The target is an anti-sigma factor antagonist from Leptolyngbyaceae, possibly a single domain of it.

Target sequence: MVSANTTVQVLTPSGILDGTQAEEIRSQVDHALSAGATTLLMDLKDTTFVDSSGLGTLVSVLKKLRAQGGDMFVCSINPQVKMLFELTSMDQVFQIFKDREAFEISQ

Starting nanobody, numbered sequentially along the chain: QVQLQESGGGLVQAGGSLRLSCAASGSGVNLDFLTWYRQAPGKQREWVATMLVGDLAVYASSVEGRFTLSRDNAKNTVYLQMNSLKPEDTAVYYCNLFQGGGLYWGQGTQVTVSS

Predicted structure:
């Protein structure tokens, strides 16, 4: 039986993903989980830079999703964000898709 | 300007434990994203674990459950507690730190696990 609770929630932060966006992101995630979402896609197509607080927020969201049996994915990182992920080894932590379409095909 | 020094490596029997230290010095040190890698002879450098904001940490699957990161902010030091060591854990262990747009590496500490 395919689970009826496979609803994907997509978040698209813009600009610099830093500590100022952490509260909004956590609120959106809590809302999605309360509505029954089990999968979160973090679409970074409009994100130009991520700092250490932003990375910490993404990891805490991933851990929260996985603790509840769900998962979190990332897509659409630009070359500067990709380099940050590689330098901090976050490319080993997150499952990253080229774009939202690639994620949707993989589902 | 950040300098990193690893210590705590040595020779240990399989099943044993070691604690590595990565001590950071310099101006404005922030231990977030301090990362441990290891490299065995003839192999590519392998990610081991990353210290994140606060006490949050992430681990490679090959070491999860056996290795634990912790930090002492007063000493500007991150520790890697390595338990249940296997011969496959034999490598030079390096820490690095990404801070202020720069990537800083330590010199490495040898860990040798005998069977």
């Amino acid at each position: 039986m395919v689970s009826a609770n496979t609803t994907v929630q997509v978040l698209t932060p813009s600009g610099i993903l830093d500590g100022t966006q952490a509260e909004e992101i956590r609120s959106q995630v809590d809302h999605a989980l309360s509505a029954g979402a089990t999968t979160l896609l973090m679409d970074l197509k409009d994100t130009t830079f991520v700092d250490s607080s932003g990375l910490g927020t993404l990891v805490s969201v991933l851990k929260k999703l996985r603790a509840q049996g769900g998962d979190m994915f990332v897509c659409s990182i630009n070359p500067q964000v990709k380099m940050l992920f590689e330098l901090t080894s976050m490319d080993q932590v997150f499952q990253i898709f080229k774009d939202r379409e690639a994620f949707e095909i993989s589902q | 300007q950040v300098q990193l020094q690893e210590s705590g490596g040595g020779l240990v029997q399989a099943g044993g434990s070691l604690r590595l230290s990565c001590a950071a010095s310099g101006s404005g040190v922030n231990l977030d994203f301090l990362t441990w890698y290891r490299q065995a002879p003839g192999k590519q450098r392998e990610w081991v674990a990353t210290m994140l904001v606060g006490d949050l940490a992430v681990y490679a699957s090959s070491v999860e459950g056996r290795f634990t990161l912790s930090r002492d902010n007063a000493k500007n030091t991150v520790y890697l507690q390595m338990n249940s060591l296997k011969p496959e854990d034999t490598a030079v262990y390096y820490c690095n730190l990404f801070q202020g747009g720069g990537l800083y590496w330590g010199q490495g500490t040898q860990v040798t696990v005998s069977s």

All structures and outcomes here were computed, and none was measured in an experiment.

## Variant 1

With L to Y at position 56 (CDR2) and L to H at position 103 (CDR3), the predicted grip on the target was far looser. The binder's L56 had rested against the target's helical V59, S60 and K63, while L103 only grazed target L87. The variant could not be placed reliably, so the effect of either ring was unclear.

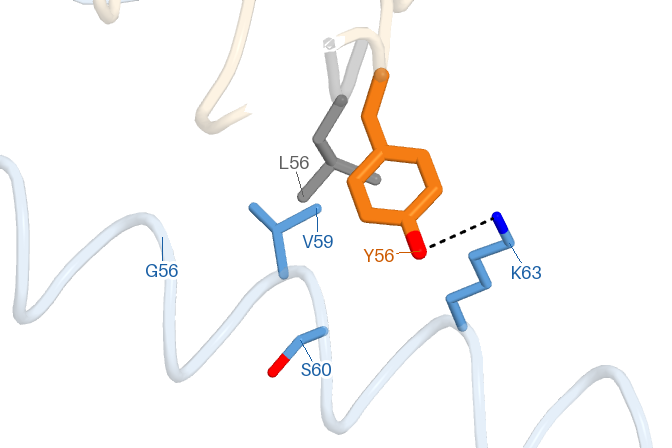
L to Y at position 56 near target V59, S60 and K63, with the old side chain gray, the new one orange and target residues blue. In every panel, a dashed line is a polar contact in that particular model; the description keeps to bonds found in a majority of the models.

## Variant 2

T to E at position 50, L to I at 56 and A to G at 57, all in CDR2, plus F to L at 98 in CDR3, weakened predicted binding. No dependable pose emerged. The binder's T50 had lain against target M90, a nonpolar neighbor that may suit a charge poorly, but any of the substitutions could have contributed.

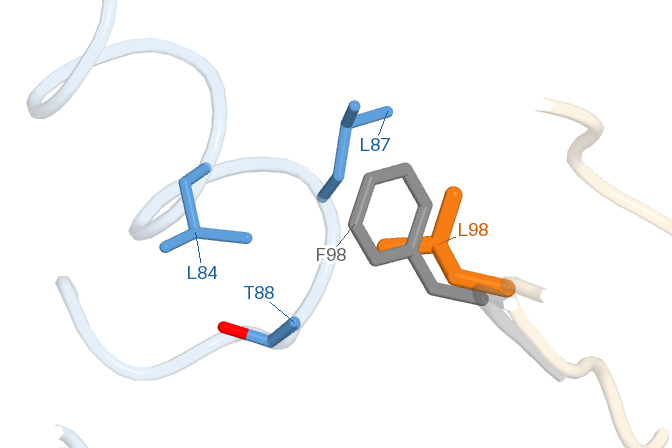
F to L at position 98, overlaid on the parent's pose, with target L84, L87 and T88.

## Variant 3

My reading of the prediction was that T to A at position 50 with F to T at 98 greatly weakened binding. The binder's F98 had covered target L84, L87 and T88. Shrinking both side chains may have left this patch and target M90 poorly covered, though the variant's placement was too uncertain to confirm it.

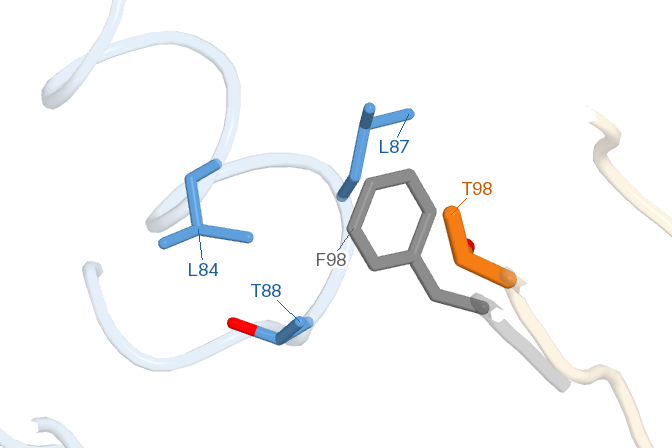
F to T at position 98, overlaid on the parent's pose, with target L84, L87 and T88.

## Variant 4

The variant with T to I at position 50 and L to I at 103 had a looser modelled grip. Isoleucine retained threonine's branching beside target M90 but added bulk and removed the hydroxyl. Without a trustworthy pose, the contacts offered no explanation.

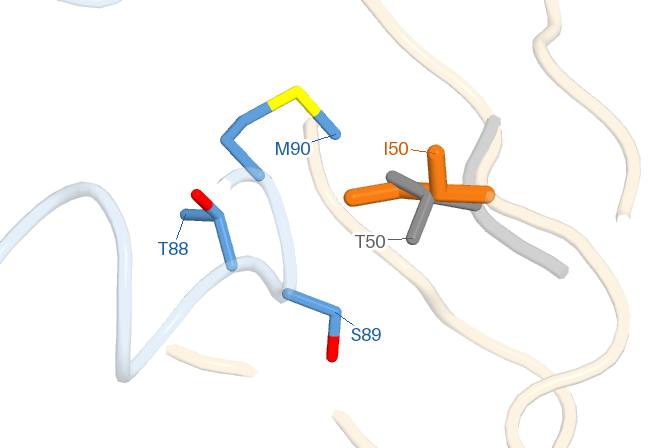
T to I at position 50 beside target T88, S89 and M90.

## Variant 5

L to I at position 52 and V to A at 58, both in CDR2, strengthened predicted binding. The binder's I52 kept leucine's contact with target V59 and also reached M90, while A58 still met target V93. The binder's F33 gained M90 too, although framework W47 lost target S89. Better nonpolar coverage of M90 was a plausible cause, and this became the parent sequence.

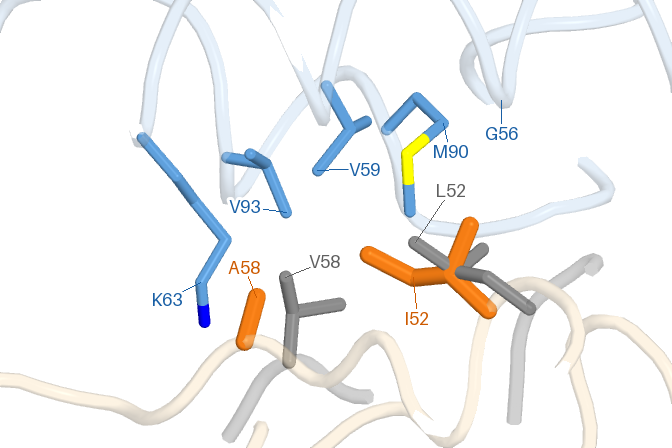
L to I at position 52 and V to A at 58, with target V59, M90 and V93.

## Variant 6

Judging from the model, T to A at position 50 with F to A at 98 weakened binding. The binder's A50 scarcely reached target M90, against which threonine had sat snugly. A98 still touched target L87, though with much less surface than a phenyl ring. Thinner packing at either site could have accounted for the loss.

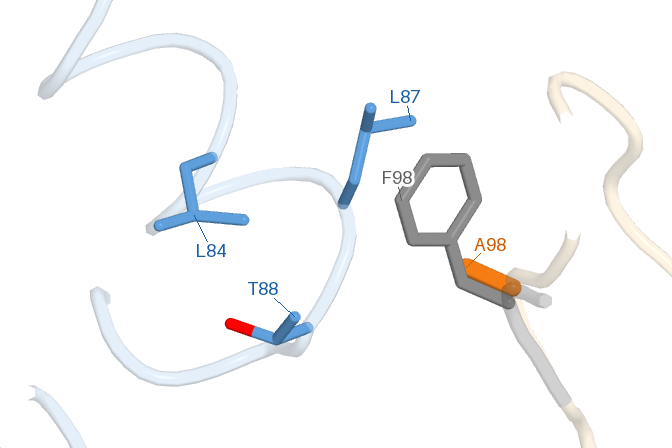
F to A at position 98 with target L84, L87 and T88.

## Variant 7

With T to L at position 50 and L to Y at 56, the computed grip was much looser. Both substitutions added bulk where the parent sequence already met the target, at M90 and at V59, S60 and K63 respectively. Crowding was possible, but no reliable pose was available to show it.

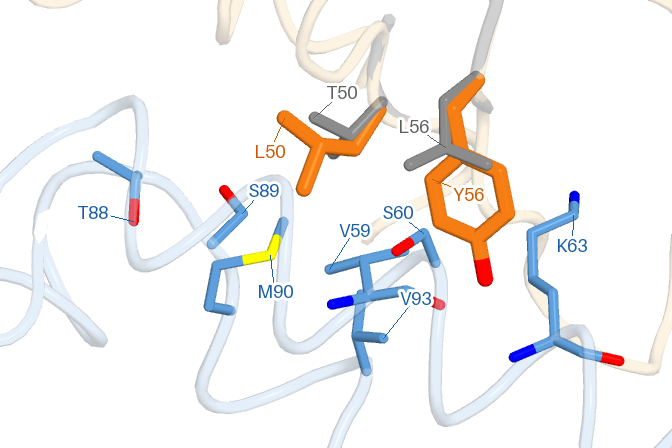
T to L at position 50 and L to Y at 56, overlaid on the parent's pose, with target V59, S60, K63 and M90.

## Variant 8

V to K at position 53 in CDR2, with L to R at 56, sharply weakened predicted binding. The binder's V53 had lain against target G56, and its L56 had reached target K63. The new pose was uncertain, but two added positive charges near that lysine may have been repelled.

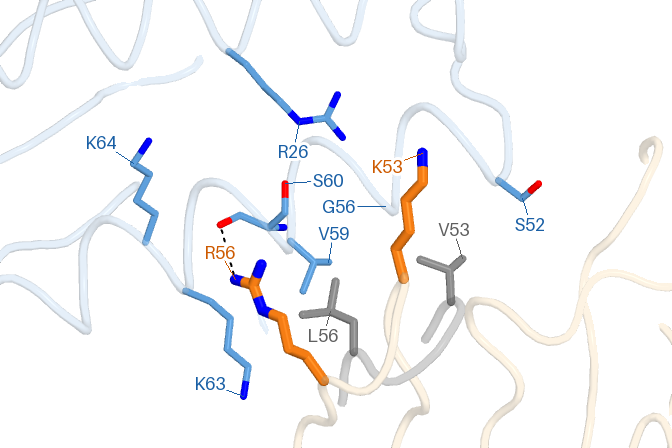
V to K at position 53 and L to R at 56, with target S52, G56, V59 and K63.

## Variant 9

I took the prediction to mean that T to L at position 50 with L to M at 56 greatly weakened binding. Methionine preserved the nonpolar character facing target V59, yet the variant found no convincing pose. Sharing L50 with variant 7 cast suspicion on that residue without isolating it.

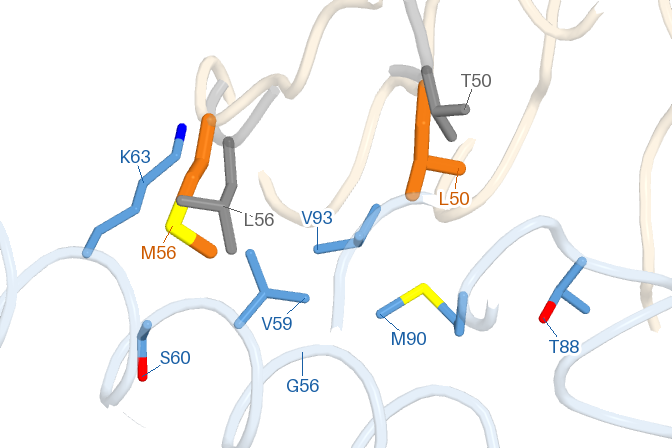
T to L at position 50 and L to M at 56, with target V59, K63 and M90.

## Variant 10

The variant with L to D at position 56 and A to V at 57 had a looser predicted grip. The binder's D56 formed a salt bridge with target K63 but gave up leucine's contacts with V59 and S60. Its V57 lost the backbone hydrogen bond that alanine had made to K63. The exposed charge pair apparently did not repay those losses.

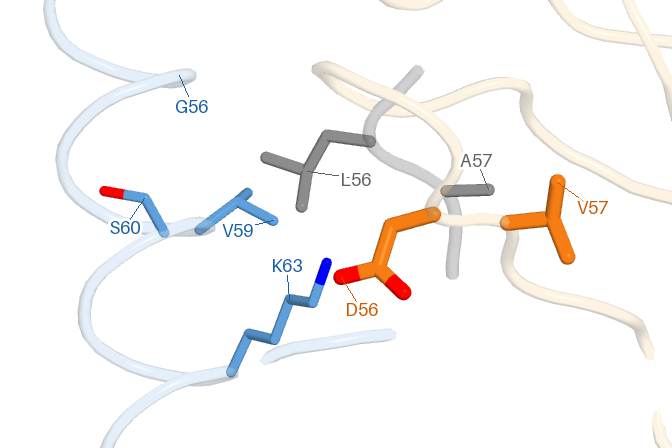
L to D at position 56 and A to V at 57, with target V59, S60 and K63.

## Variant 11

T to I at position 50 and A to V at 57 weakened modelled binding substantially. Both substitutions had appeared in earlier weaker variants, and together they gave no dependable pose. Branched valine may have disturbed the binder's backbone where it bonded to target K63.

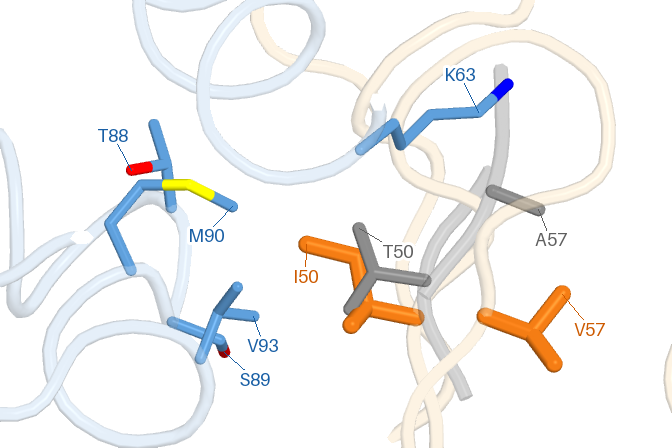
T to I at position 50 and A to V at 57, with target K63 and M90.

## Variant 12

My reading of the model was that F to L at position 33 in CDR1, with A to V at 58, greatly strengthened binding. The binder's L33 kept target S52, L55 and T88 while releasing M90, and the restored V58 touched target V59 as well as V93. The binder's D32 gained packing and a hydrogen bond with target S52, and W47 recovered target S89.

Removing the ring may have let CDR1 settle closer while valine filled space beside CDR2, but their contributions were not separated. This became the parent sequence.

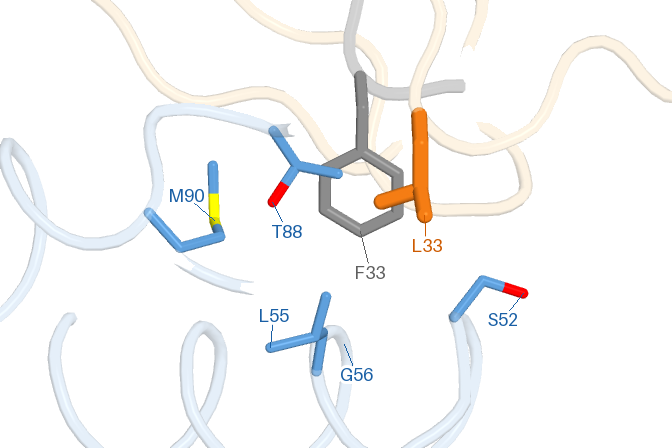
F to L at position 33 with target S52, L55, T88 and M90.

## Variant 13

With D to S at position 32 in CDR1 and L to A at 103, the predicted grip was looser. The shorter S32 lost aspartate's hydrogen bond and only brushed target S52, while A103 lost leucine's marginal contact with target L87. Reduced reach at either position could have mattered.

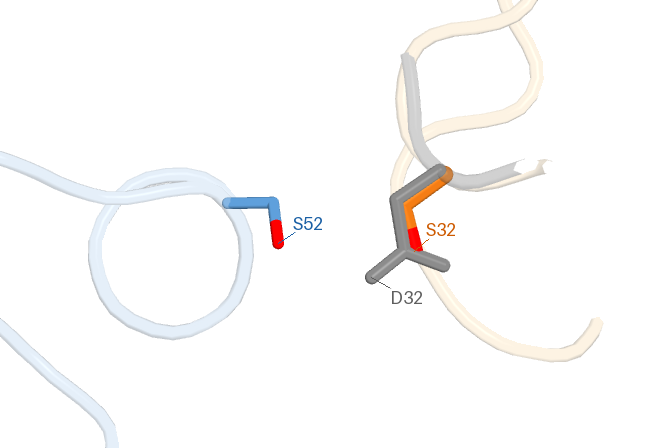
D to S at position 32 beside target S52.

## Variant 14

T to F at position 50 and L to E at 103 severely weakened predicted binding. The variant could not be placed with confidence. A ring may have been too large beside target M90, and glutamate would have brought a charge near nonpolar target L87.

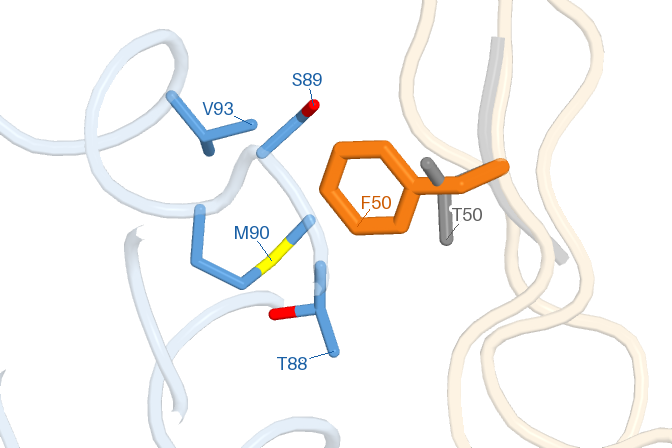
T to F at position 50, overlaid on the parent's pose, with target T88, S89, M90 and V93.

## Variant 15

Going by the prediction, V to M at position 53 with F to S at 98 weakened binding. The binder's M53 settled against target S53 and G56, which valine had only skimmed. Its S98, however, lost target L84 and T88 and barely reached L87. Losing that nonpolar cover probably outweighed the added contact.

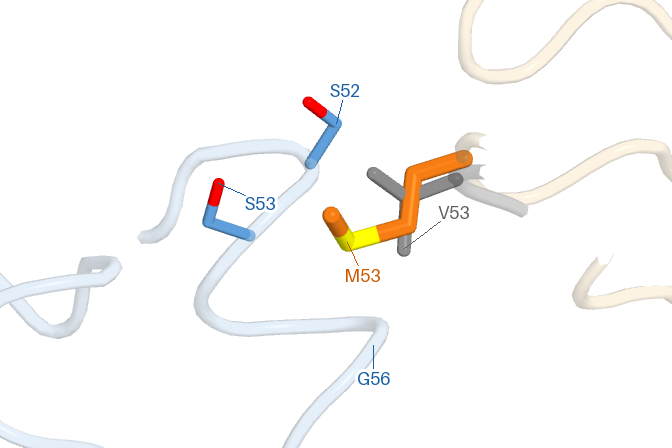
V to M at position 53 with target S52, S53 and G56.

## Variant 16

The variant with L to M at position 33 and L to N at 56 had a far looser computed grip. The binder's M33 traded target T88 for M90. Its N56 hydrogen-bonded to target K63 but abandoned G56 and V59. Elsewhere in the binder, D32 lost target S52 and I52 lost target L55, although L103 moved against target L87. As in variant 10, a polar link to K63 seemed poor compensation for lost packing.

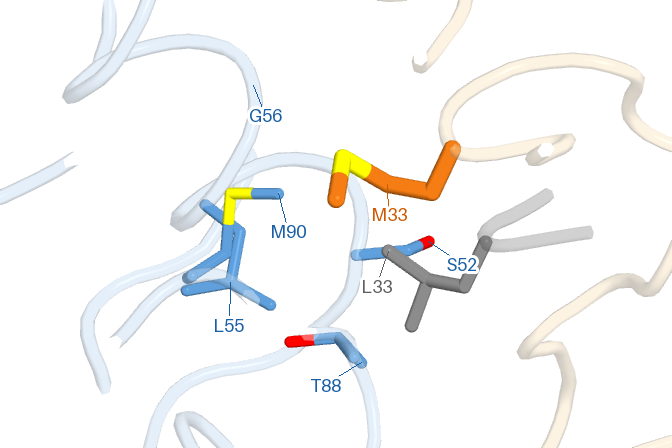
L to M at position 33 with target S52, L55, T88 and M90.

## Variant 17

N to V at position 30 in CDR1, L to K at 33, V to I at 53 and F to L at 98 together strengthened predicted binding. The binder's K33 hydrogen-bonded to target S52 as D32 lost its own bond there, and it kept target T88 but not L55. Lysine could offer both a polar tip and a nonpolar stem to this mixed surface.

The binder's I53 packed more fully against target S52 and S53, and V58 gained target M90. L98 retained only target L87, and position 30 made no steady contact before or after. No single substitution could be credited, and all four passed into the parent sequence.

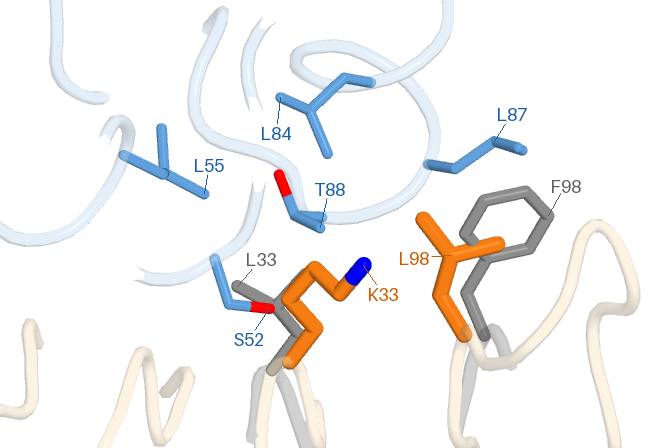
L to K at position 33 and F to L at 98, with target S52, L55, L87 and T88.

## Variant 18

I read the prediction as saying that D to N at position 32, K to L at 33, I to L at 52 and V to A at 58 weakened binding. The binder's L33 still touched target S52 but could not hydrogen-bond to it, while N32 and I53 drew away from that serine. Its L52 lost target M90 and A58 lost target V93. W47 picked up M90, apparently too little to offset these losses.

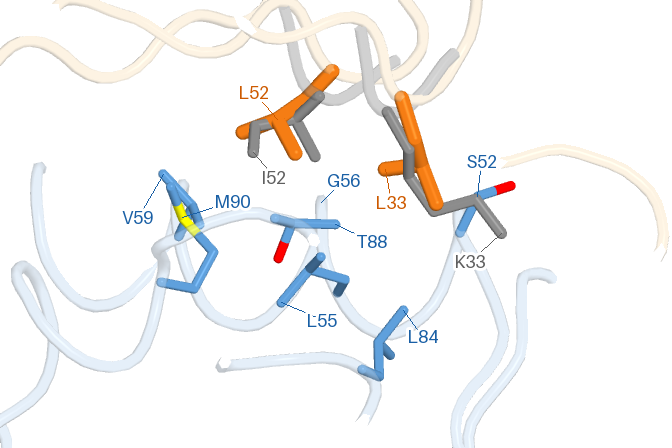
K to L at position 33 and I to L at 52, with target S52, L55, V59 and M90.

## The resulting design

Variant 17 was the best overall, with a confidently modelled interface and far stronger predicted binding than the start. It carried N to V at position 30, F to K at 33, L to I at 52, V to I at 53 and F to L at 98.

Final sequence: QVQLQESGGGLVQAGGSLRLSCAASGSGVVLDKLTWYRQAPGKQREWVATMIIGDLAVYASSVEGRFTLSRDNAKNTVYLQMNSLKPEDTAVYYCNLLQGGGLYWGQGTQVTVSS

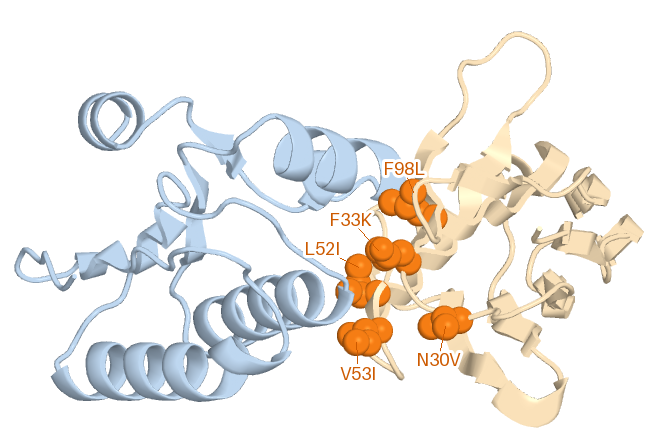
The whole final complex, with the target pale blue, the binder pale orange and side chains that differ from the start as orange spheres.

## What the target wanted

Every variant combined substitutions, so these preferences were inferred. The predictions favored medium-sized aliphatic side chains over the target's largely helical patch of L55, V59, M90 and V93, supplied by the binder's I52, L56 and V58. Around target S52 and S53, they favored the binder's D32 and I53, plus a hydrogen bond to S52, made in the best design by K33. Target L87 was best served by a sizeable nonpolar residue at binder position 98, either F or L.

The predictions also favored keeping T50, which sat against target M90 and, in the final model, hydrogen-bonded to the backbone of target T88. The binder's A57 held target K63 through a backbone hydrogen bond. Framework Y37 bonded to the target's loop residue S89, and W47 covered target S89, Q92 and V93, though neither was varied.

Every variant that replaced the binder's T50, L56, A57 or L103 was predicted to bind more weakly. The predictions also argued against small residues at position 98, and against giving up packing on target V59 for a polar link to K63.